# A helical minibinder against Drosophila acylphosphatase

The surface that the binder covers on Drosophila acylphosphatase is mostly helical. It consists of a patch of aliphatic and aromatic side chains, bordered by charged residues and a loop of glycine, serine and proline. The binder, a 65-residue miniprotein, meets it with two helices and their connecting loop. All structures and binding outcomes described here come from computational prediction, and none has been measured.

Target sequence: MGTKDAATQTFRRKRAPPPLKAPESPNRSVQINSGSFFPLPEDKTIYNCSFEIFGIVQGVSFRMYTLRKATKLGVFGWCKNTLDDTVKGEIEGYARPFDAMRLWLQYSGSPTSRIDKCIFGETKKLTKFTYQDFTIRMD

Starting binder sequence: QPPPSERYRKRRAFRRRMRELRERFQRLIDLIADPGISKEEYAEILRFIEELQAEKDRAIAEHAQ

Structure prediction before any mutation:
Amino acid sequence: MGTKDAATQTFRRKRAPPPLKAPESPNRSVQINSGSFFPLPEDKTIYNCSFEIFGIVQGVSFRMYTLRKATKLGVFGWCKNTLDDTVKGEIEGYARPFDAMRLWLQYSGSPTSRIDKCIFGETKKLTKFTYQDFTIRMD
Amino acid sequence: QPPPSERYRKRRAFRRRMRELRERFQRLIDLIADPGISKEEYAEILRFIEELQAEKDRAIAEHAQ
Repeated sequence: MGTKDAATQTFRRKRAPPPLKAPESPNRSVQINSGSFFPLPEDKTIYNCSFEIFGIVQGVSFRMYTLRKATKLGVFGWCKNTLDDTVKGEIEGYARPFDAMRLWLQYSGSPTSRIDKCIFGETKKLTKFTYQDFTIRMD
Repeated sequence: QPPPSERYRKRRAFRRRMRELRERFQRLIDLIADPGISKEEYAEILRFIEELQAEKDRAIAEHAQ
């Protein structure tokens, strides 16, 4: 099964989400939404950000579950293991799926993972998708 | 066959607790993706997520002792 099968998944804003800051590292405290955020019902903006997840996140099927969750939510992008024992990637989607995906990366992860810190890059607003699926990248 | 050590039992209980917390996080997060939730429900879900994280942090601290 393994990562090789998933690595080549193919050949398919307004209201900025809350600022994406690295969580405070000790005790894994994470500050979520320091102000109120509620995307308007007609918001068709596509949101995109990078992420990097620290903790026990390699060798625990994290990338496979990320792919599965992103697919369920309709979020596109990619993720990969890094040489620093982290998982990094990019997500893009409509406001609610995008927000849900960020929260999943921050608070849930794979069944046996431990998320110590999640860093999100600057959220970008797009008018169209730049990815057509969610893929696992190998180096 | 010897009985499981106390350290083994503590580790199993911790893993079970982490799995339960993860499932609760997942249910709350799936509600965020629901386009039908109200602004008040959205805010309440975020508060529950914060409380759940505090519960997780406490469980981790207790296990490390």

In the starting complex, binder helix 1 sets I29 against target A100, L103 and W104, and I32 against target D99, A100 and L103. Binder F25, together with I49 and Q53 from helix 2, rests on target Y107. Around this center, binder D30 forms salt bridges with target K69 and K72, binder Y42 hydrogen-bonds to target D99, and the binder's loop meets target R96.

Each variant is made from the best design so far, the incumbent, and is compared with it. Residues belong to the binder unless labeled as the target's. The binder shifts position in every variant that can be placed reliably, so contacts may also alter far from a change.

## The connecting loop and the ends of the patch

The change D34->A, in the connecting loop, is predicted to be neutral. D34 hydrogen-bonds to target R96 through the backbone, and alanine preserves that bond, which suggests that the carboxylate contributes little. Nearby, I37 loses its packing against target R96. The starting design remains the incumbent.

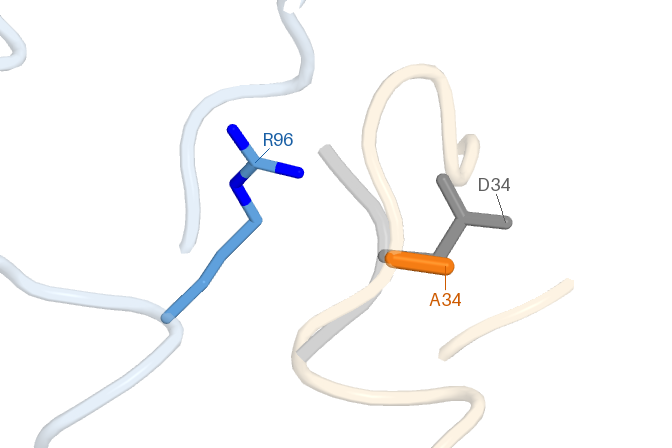
D34->A beside target R96, with the old side chain in gray, the new one in orange and the target in blue. Throughout, dashed lines are the polar contacts of just the one model drawn; only those that persist from model to model count as bonds in the text.

With E50->F in helix 2, predicted binding is stronger. The glutamate has no persistent partner, whereas the phenylalanine grazes target Y107. In the adjusted pose, Q26 also gains a hydrogen bond to target K69, and L46 settles against target L103. A nonpolar residue may suit the edge of this hydrophobic patch better than a charge, although the gain could owe as much to the indirect contacts. This variant becomes the incumbent.

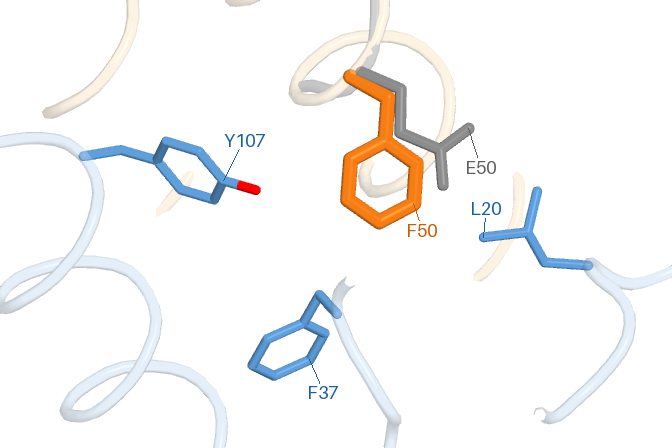
E50->F with target L20, F37 and Y107.

Combining R22->K in helix 1 with I37->T in the loop is expected to help. R22 hydrogen-bonds to the backbone of target G109 and lies against target S110 and P111. Lysine keeps the proline contact and bonds instead to the backbones of target S108, S110 and S113, plausibly because its compact ammonium group fits among their carbonyls. T37 retains a backbone hydrogen bond to target R96 but gives up the packing that I37 makes there in the incumbent, and K39 gains contact with target F38. Neither change can be credited separately, and both are carried forward.

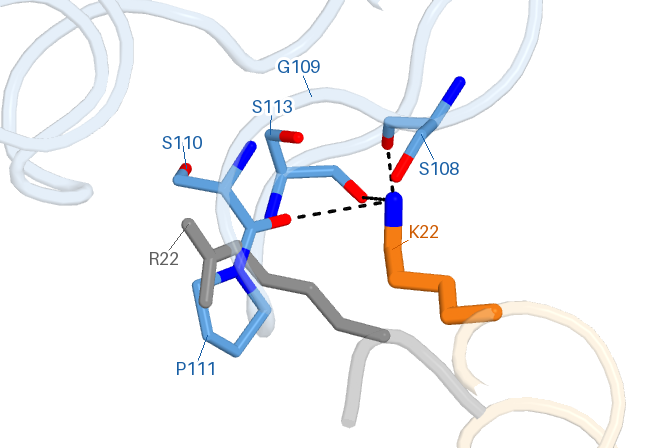
R22->K with target S108, G109, S110, P111 and S113.

## The helix faces and their margins

Predicted affinity is lower for L46->V in helix 2. Leucine reaches target L103, while valine, shorter by a carbon, holds no lasting contact. A new contact between I45 and target F11 apparently does not compensate. Reach seems to matter here, and valine's lower helix propensity may add to the cost. L46 is retained.

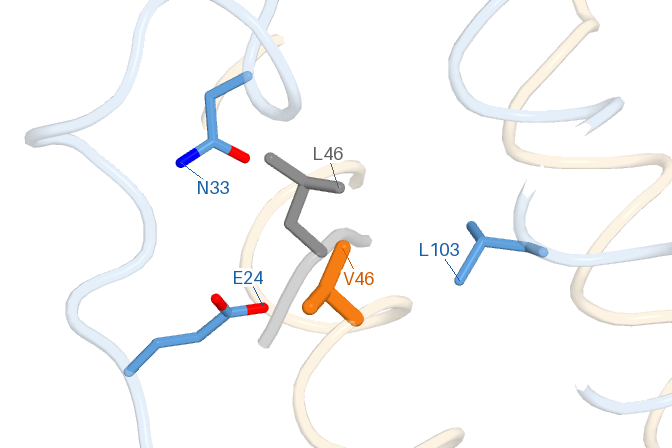
L46->V with target E24, N33 and L103.

A33->K, at the end of helix 1, is computed to be highly unfavorable. The alanine sits in light contact with target L73, R96 and A100. With lysine the binder cannot be placed reliably, so its new contacts are unknown. A long cationic side chain probably lacks room in this niche, particularly beside an arginine. The incumbent stands.

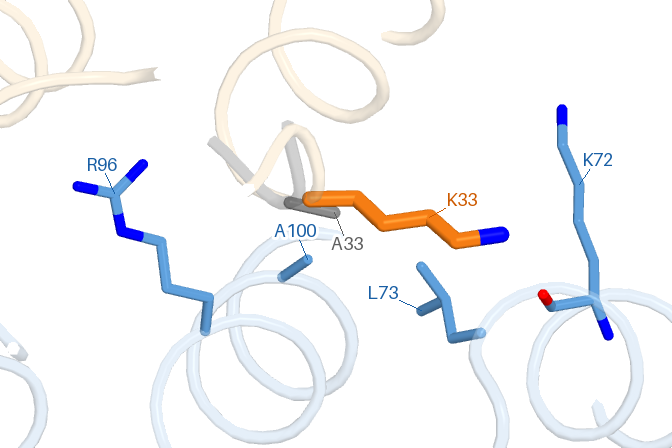
A33->K, overlaid on the earlier pose, with target K72, L73, R96 and A100.

The helix 2 pair F48->I and L52->W makes predicted binding much weaker. F48 brushes target K14 and P17, a contact that isoleucine lacks, and position 52 has no regular partner as either leucine or tryptophan. Y42 also comes away from target R96. These modest losses do not readily explain so large a decline, and neither change is kept.

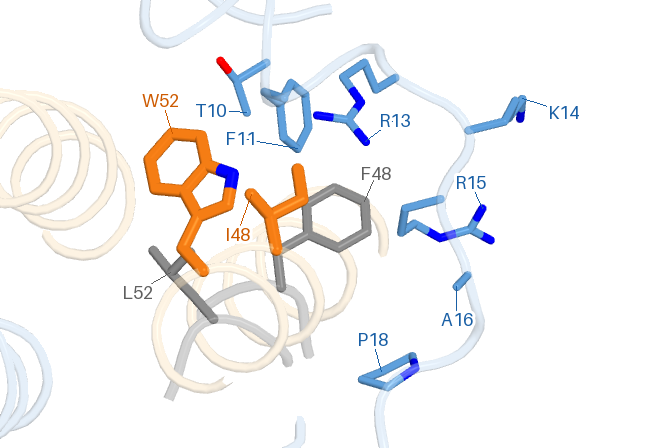
F48->I and L52->W with target residues including F11, K14, R15 and P18.

R24->Q in helix 1 leaves predicted affinity essentially unchanged. Arginine only skims target P17 and P18, and glutamine makes no consistent contact, so this marginal interaction appears dispensable. The incumbent keeps R24.

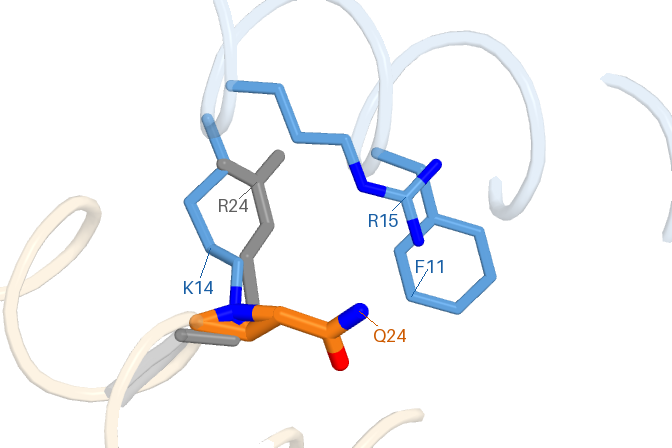
R24->Q with target F11, K14 and R15.

In helix 2, R47->K is predicted to be neutral. The positive charge is conserved, and neither side chain engages the target persistently. Both E41 and I45 come to lie against target F11, but with no computed benefit, and the change is not adopted.

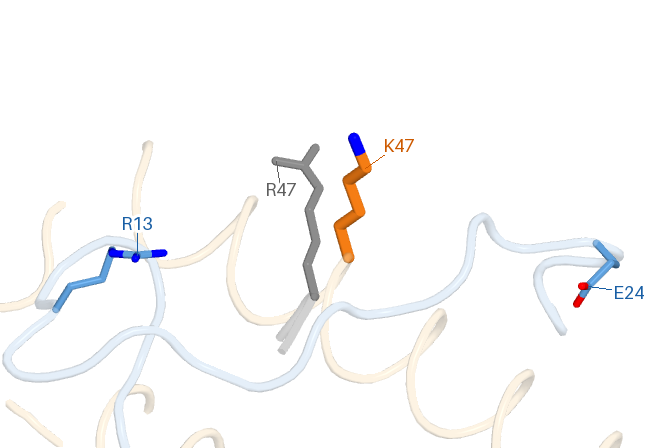
R47->K with target R13 and E24.

## Helix 2 and the surroundings of target Y107

Together, Y42->R and Q53->Y in helix 2 are expected to hurt severely. In the incumbent, Y42 lies against target F38 and R96 and hydrogen-bonds to target D99, while Q53 rests on target Y107. The variant yields no trustworthy bound arrangement. Arginine would replace an aromatic ring with a like charge beside target R96, and tyrosine might crowd target Y107, but either explanation is conjecture. The pair is discarded.

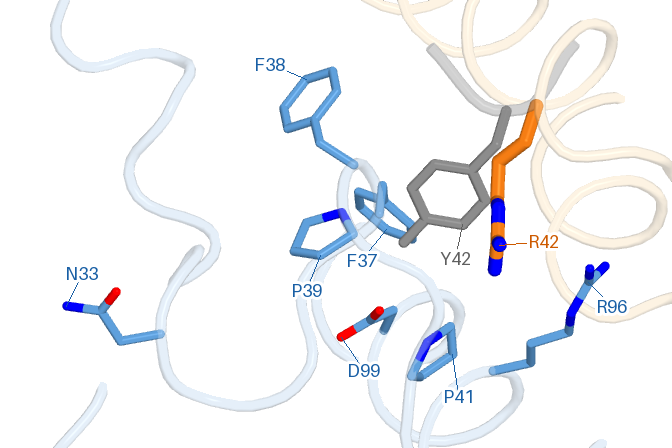
Y42->R with target residues including F38, R96 and D99.

Predicted affinity is higher when R19->I in helix 1 accompanies Q53->N in helix 2. R19 has no stable contact, whereas isoleucine lightly meets target P111. Asparagine maintains the contact with target Y107 using a shorter side chain, and K39 parts from target F38. A nonpolar neighbor for the proline or a neater fit at the tyrosine could be responsible, though the contacts do not distinguish between them. Both changes enter the incumbent.

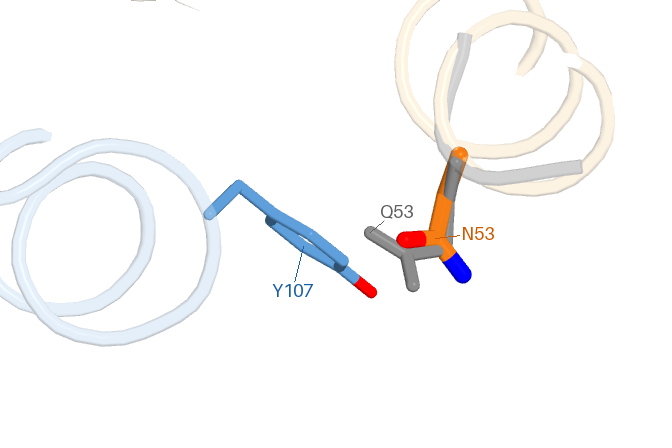
Q53->N beside target Y107.

A43->D in helix 2 makes no appreciable difference to predicted binding. Neither residue is in sustained contact with the target, which is presumably why the added charge is tolerated. The incumbent retains alanine.

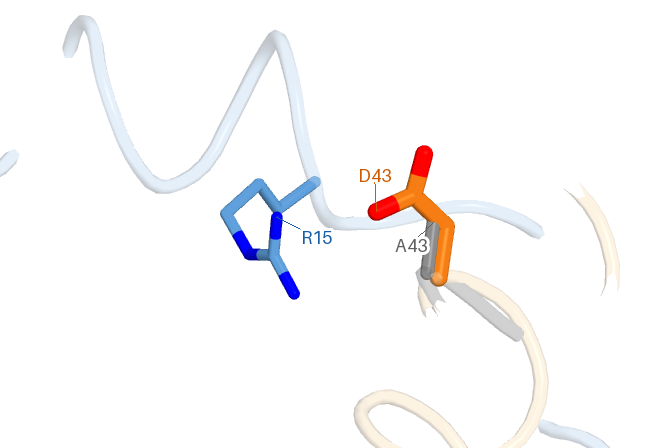
A43->D with target R15.

The same A43->D change, now paired with F50->L, is computed to be about neutral. Position 43 again has no partner. F50, which by now sits firmly against target Y107, gives way to a leucine that only grazes the ring, and Y42 exchanges its packing against target R96 for target F38. Position 50 may therefore need nonpolar character more than aromaticity itself. The incumbent is unchanged.

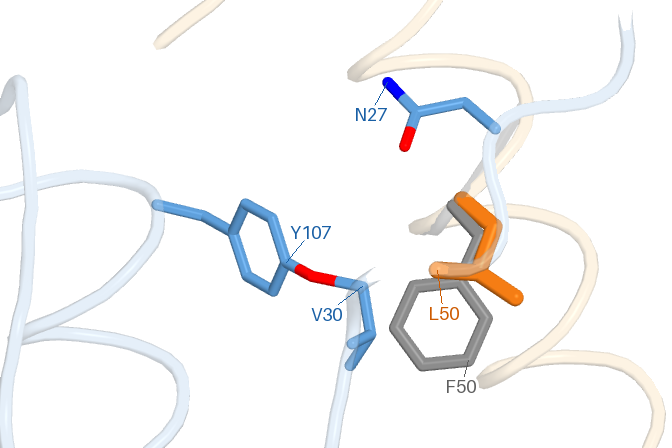
F50->L with target N27, V30 and Y107.

## Helix 1 and the entrance to the loop

D30->M in helix 1, with D34->V in the loop, is predicted to be deleterious. Methionine lies along target K72 and L73 but cannot reproduce the aspartate's salt bridges to target K69 and K72. Valine loses the backbone hydrogen bond to target R96 that alanine preserves, perhaps because its branched side chain alters the loop's conformation. Either loss could account for the result, and both aspartates stay.

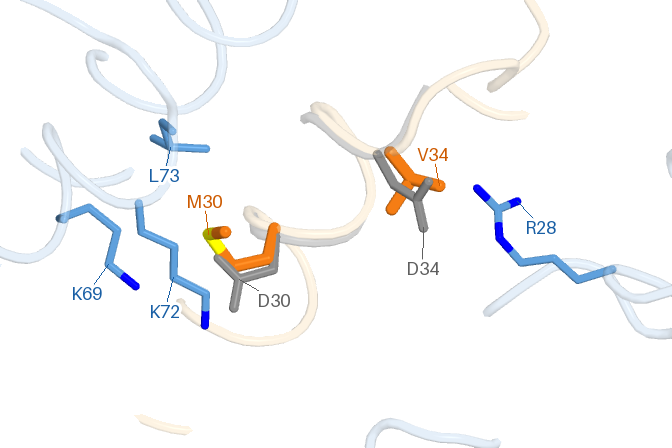
D30->M and D34->V with target R28, K69, K72 and L73.

For L31->Y and A33->S, both in helix 1, predicted binding is far weaker. L31 rests against target F11, whereas tyrosine meets target P18 instead. Serine keeps the alanine's light contacts with target L73 and A100 but not that with target R96. The cost may come from breaking the leucine's hydrophobic pairing, from putting a hydroxyl in a largely nonpolar niche, or from both. The variant is set aside.

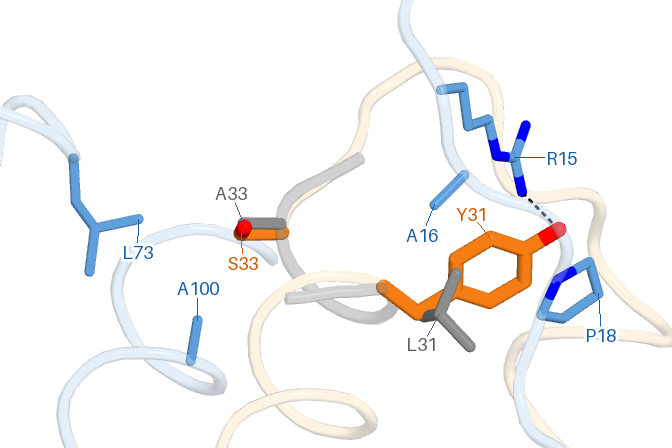
L31->Y and A33->S with target R15, A16, P18, L73 and A100.

A variant carrying Q26->Y in helix 1 and D34->R in the loop has much lower predicted affinity. In the incumbent, Q26 hydrogen-bonds to target S108, and tyrosine trades this bond for contact with target W104. R34 loses the backbone bond to target R96, possibly through charge repulsion, and I32 separates from target L103. The new aromatic contact seems a poor exchange for these interactions, although the two changes cannot be weighed individually. Neither is retained.

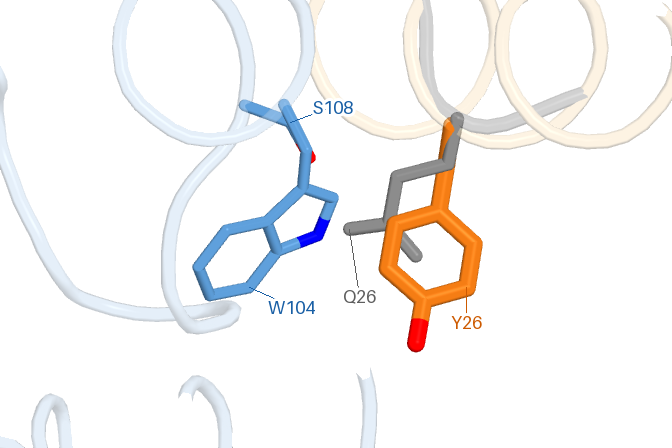
Q26->Y with target W104 and S108.

The adjacent helix 1 changes I29->R and D30->S are computed to be strongly unfavorable. I29 ordinarily nestles among target A100, L103 and W104, while D30 pairs with target K69 and K72. No dependable placement emerges for the variant. It would put a charge into the hydrophobic center while removing the salt bridges beside it, and either could plausibly disrupt the interface. The incumbent stands.

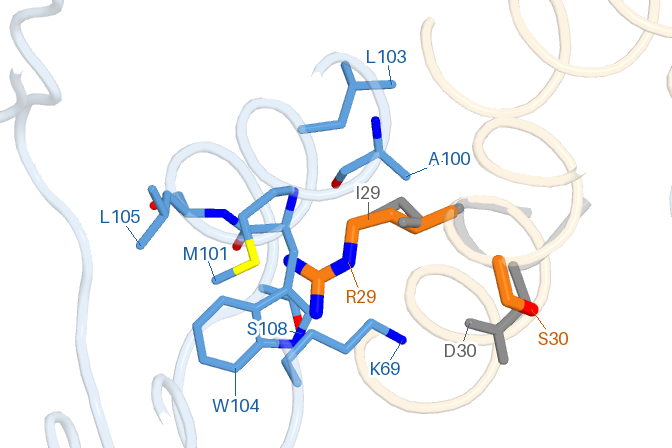
I29->R and D30->S, overlaid on the earlier pose, with target residues including K69, A100, L103 and W104.

## The length of helix 2 and the surroundings of target L103

D57->L, far along helix 2, is expected to hurt. Neither side chain has a settled contact with the target, so the effect appears indirect. As the binder moves, L28 gains contact with target F11 and F50 loses target Y107. The latter may contribute, but the contacts do not show why the change causes this movement. D57 is kept.

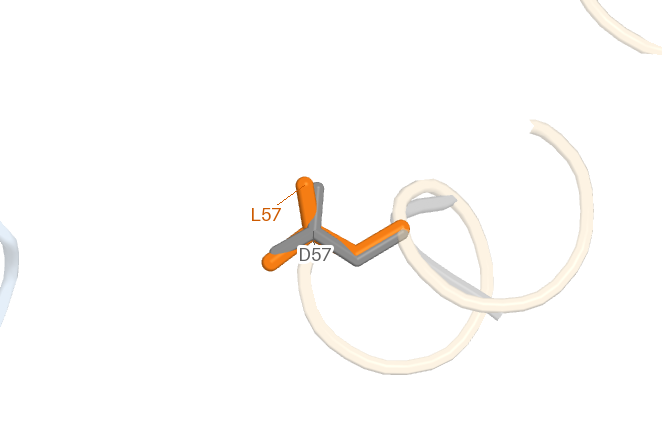
D57->L, with no target residue close enough to be drawn.

Predicted binding weakens with I32->L in helix 1 and E41->Y in helix 2. I32 fits against target A100 and L103, while its isomer leucine makes only glancing contact with target R96 and L103. Y41 reaches target P23, where the glutamate has no regular partner. One reading is that a peripheral gain fails to offset looser central packing, though neither change is tested alone. Both are dropped.

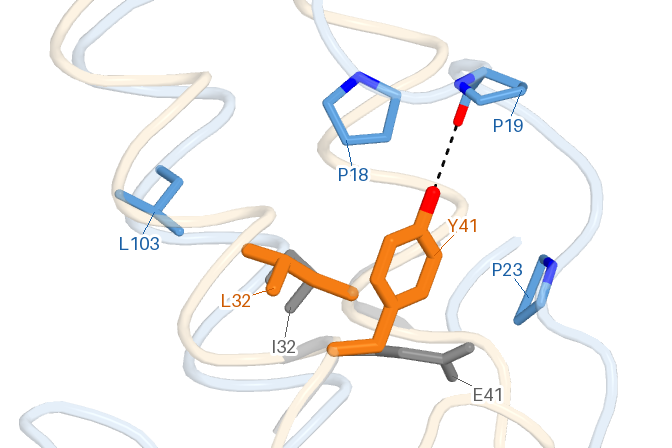
I32->L and E41->Y with target P18, P19, P23 and L103.

Pairing L46->V with I49->M in helix 2 is predicted to be markedly deleterious. Valine again loses target L103 and here only brushes target I32. Methionine preserves the contacts of I49 with target L103 and Y107, but F50 comes off that tyrosine, while K39 gains target F38 and F48 gains target L20. L46->V is computed to be unfavorable alone, so it probably bears part of the cost. The larger decline may implicate methionine, but the incumbent also differs between the two comparisons. The pair is not adopted.

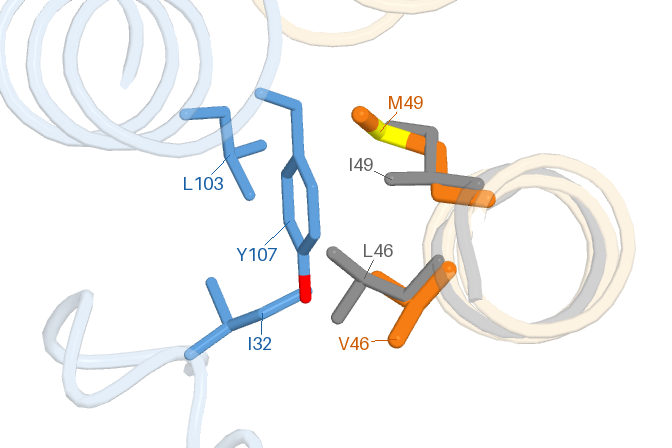
I49->M and L46->V with target I32, L103 and Y107.

## The interface as a whole

The best design overall carries R19->I, R22->K, I37->T, E50->F and Q53->N. Its predicted binding is much stronger than that of the starting design, and its interface is modelled with confidence.

Final binder sequence: QPPPSERYRKRRAFRRRMIELKERFQRLIDLIADPGTSKEEYAEILRFIFELNAEKDRAIAEHAQ

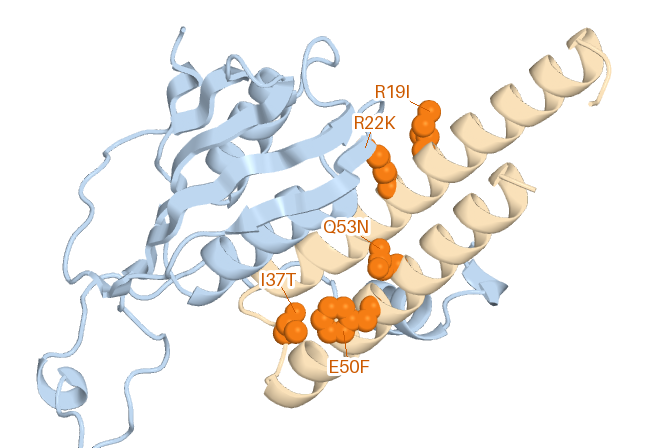
The final complex, with the target in pale blue, the binder in pale orange and the side chains that differ from the start as orange spheres.

The predictions favor a closely fitted nonpolar center over target A100, L103, W104 and Y107. The binder supplies it with aliphatic I29, I32, L46 and I49, aromatic F25, and a hydrophobic residue at position 50, with the small amide of N53 alongside. L31 and I45 cover target F11 at the margin. The evidence is most direct at positions 46 and 50, which are changed singly, whereas the role of F25 is inferred from contacts alone.

Around that center, the favored design matches the target's polar groups. K22 donates hydrogen bonds to the backbone of target S108, S110 and S113, Q26 bonds to target S108, acidic D30 pairs with target K69 and K72, and Y42 spans target R96 and D99. The loop holds target R96 through backbone bonds at positions 34 and 37, and alanine serves about as well as aspartate at 34. Positions 24, 43 and 47 tolerate the changes tried.

The predictions argue against shortening L46 or replacing the small A33 with a long, charged residue. Less directly, because the evidence comes from paired changes, they disfavor arginine at 29 or 42, removal of the carboxylate at 30, and loop residues that lose the bond to target R96. New peripheral contacts are not expected to help when they come at the expense of the central packing or its polar border.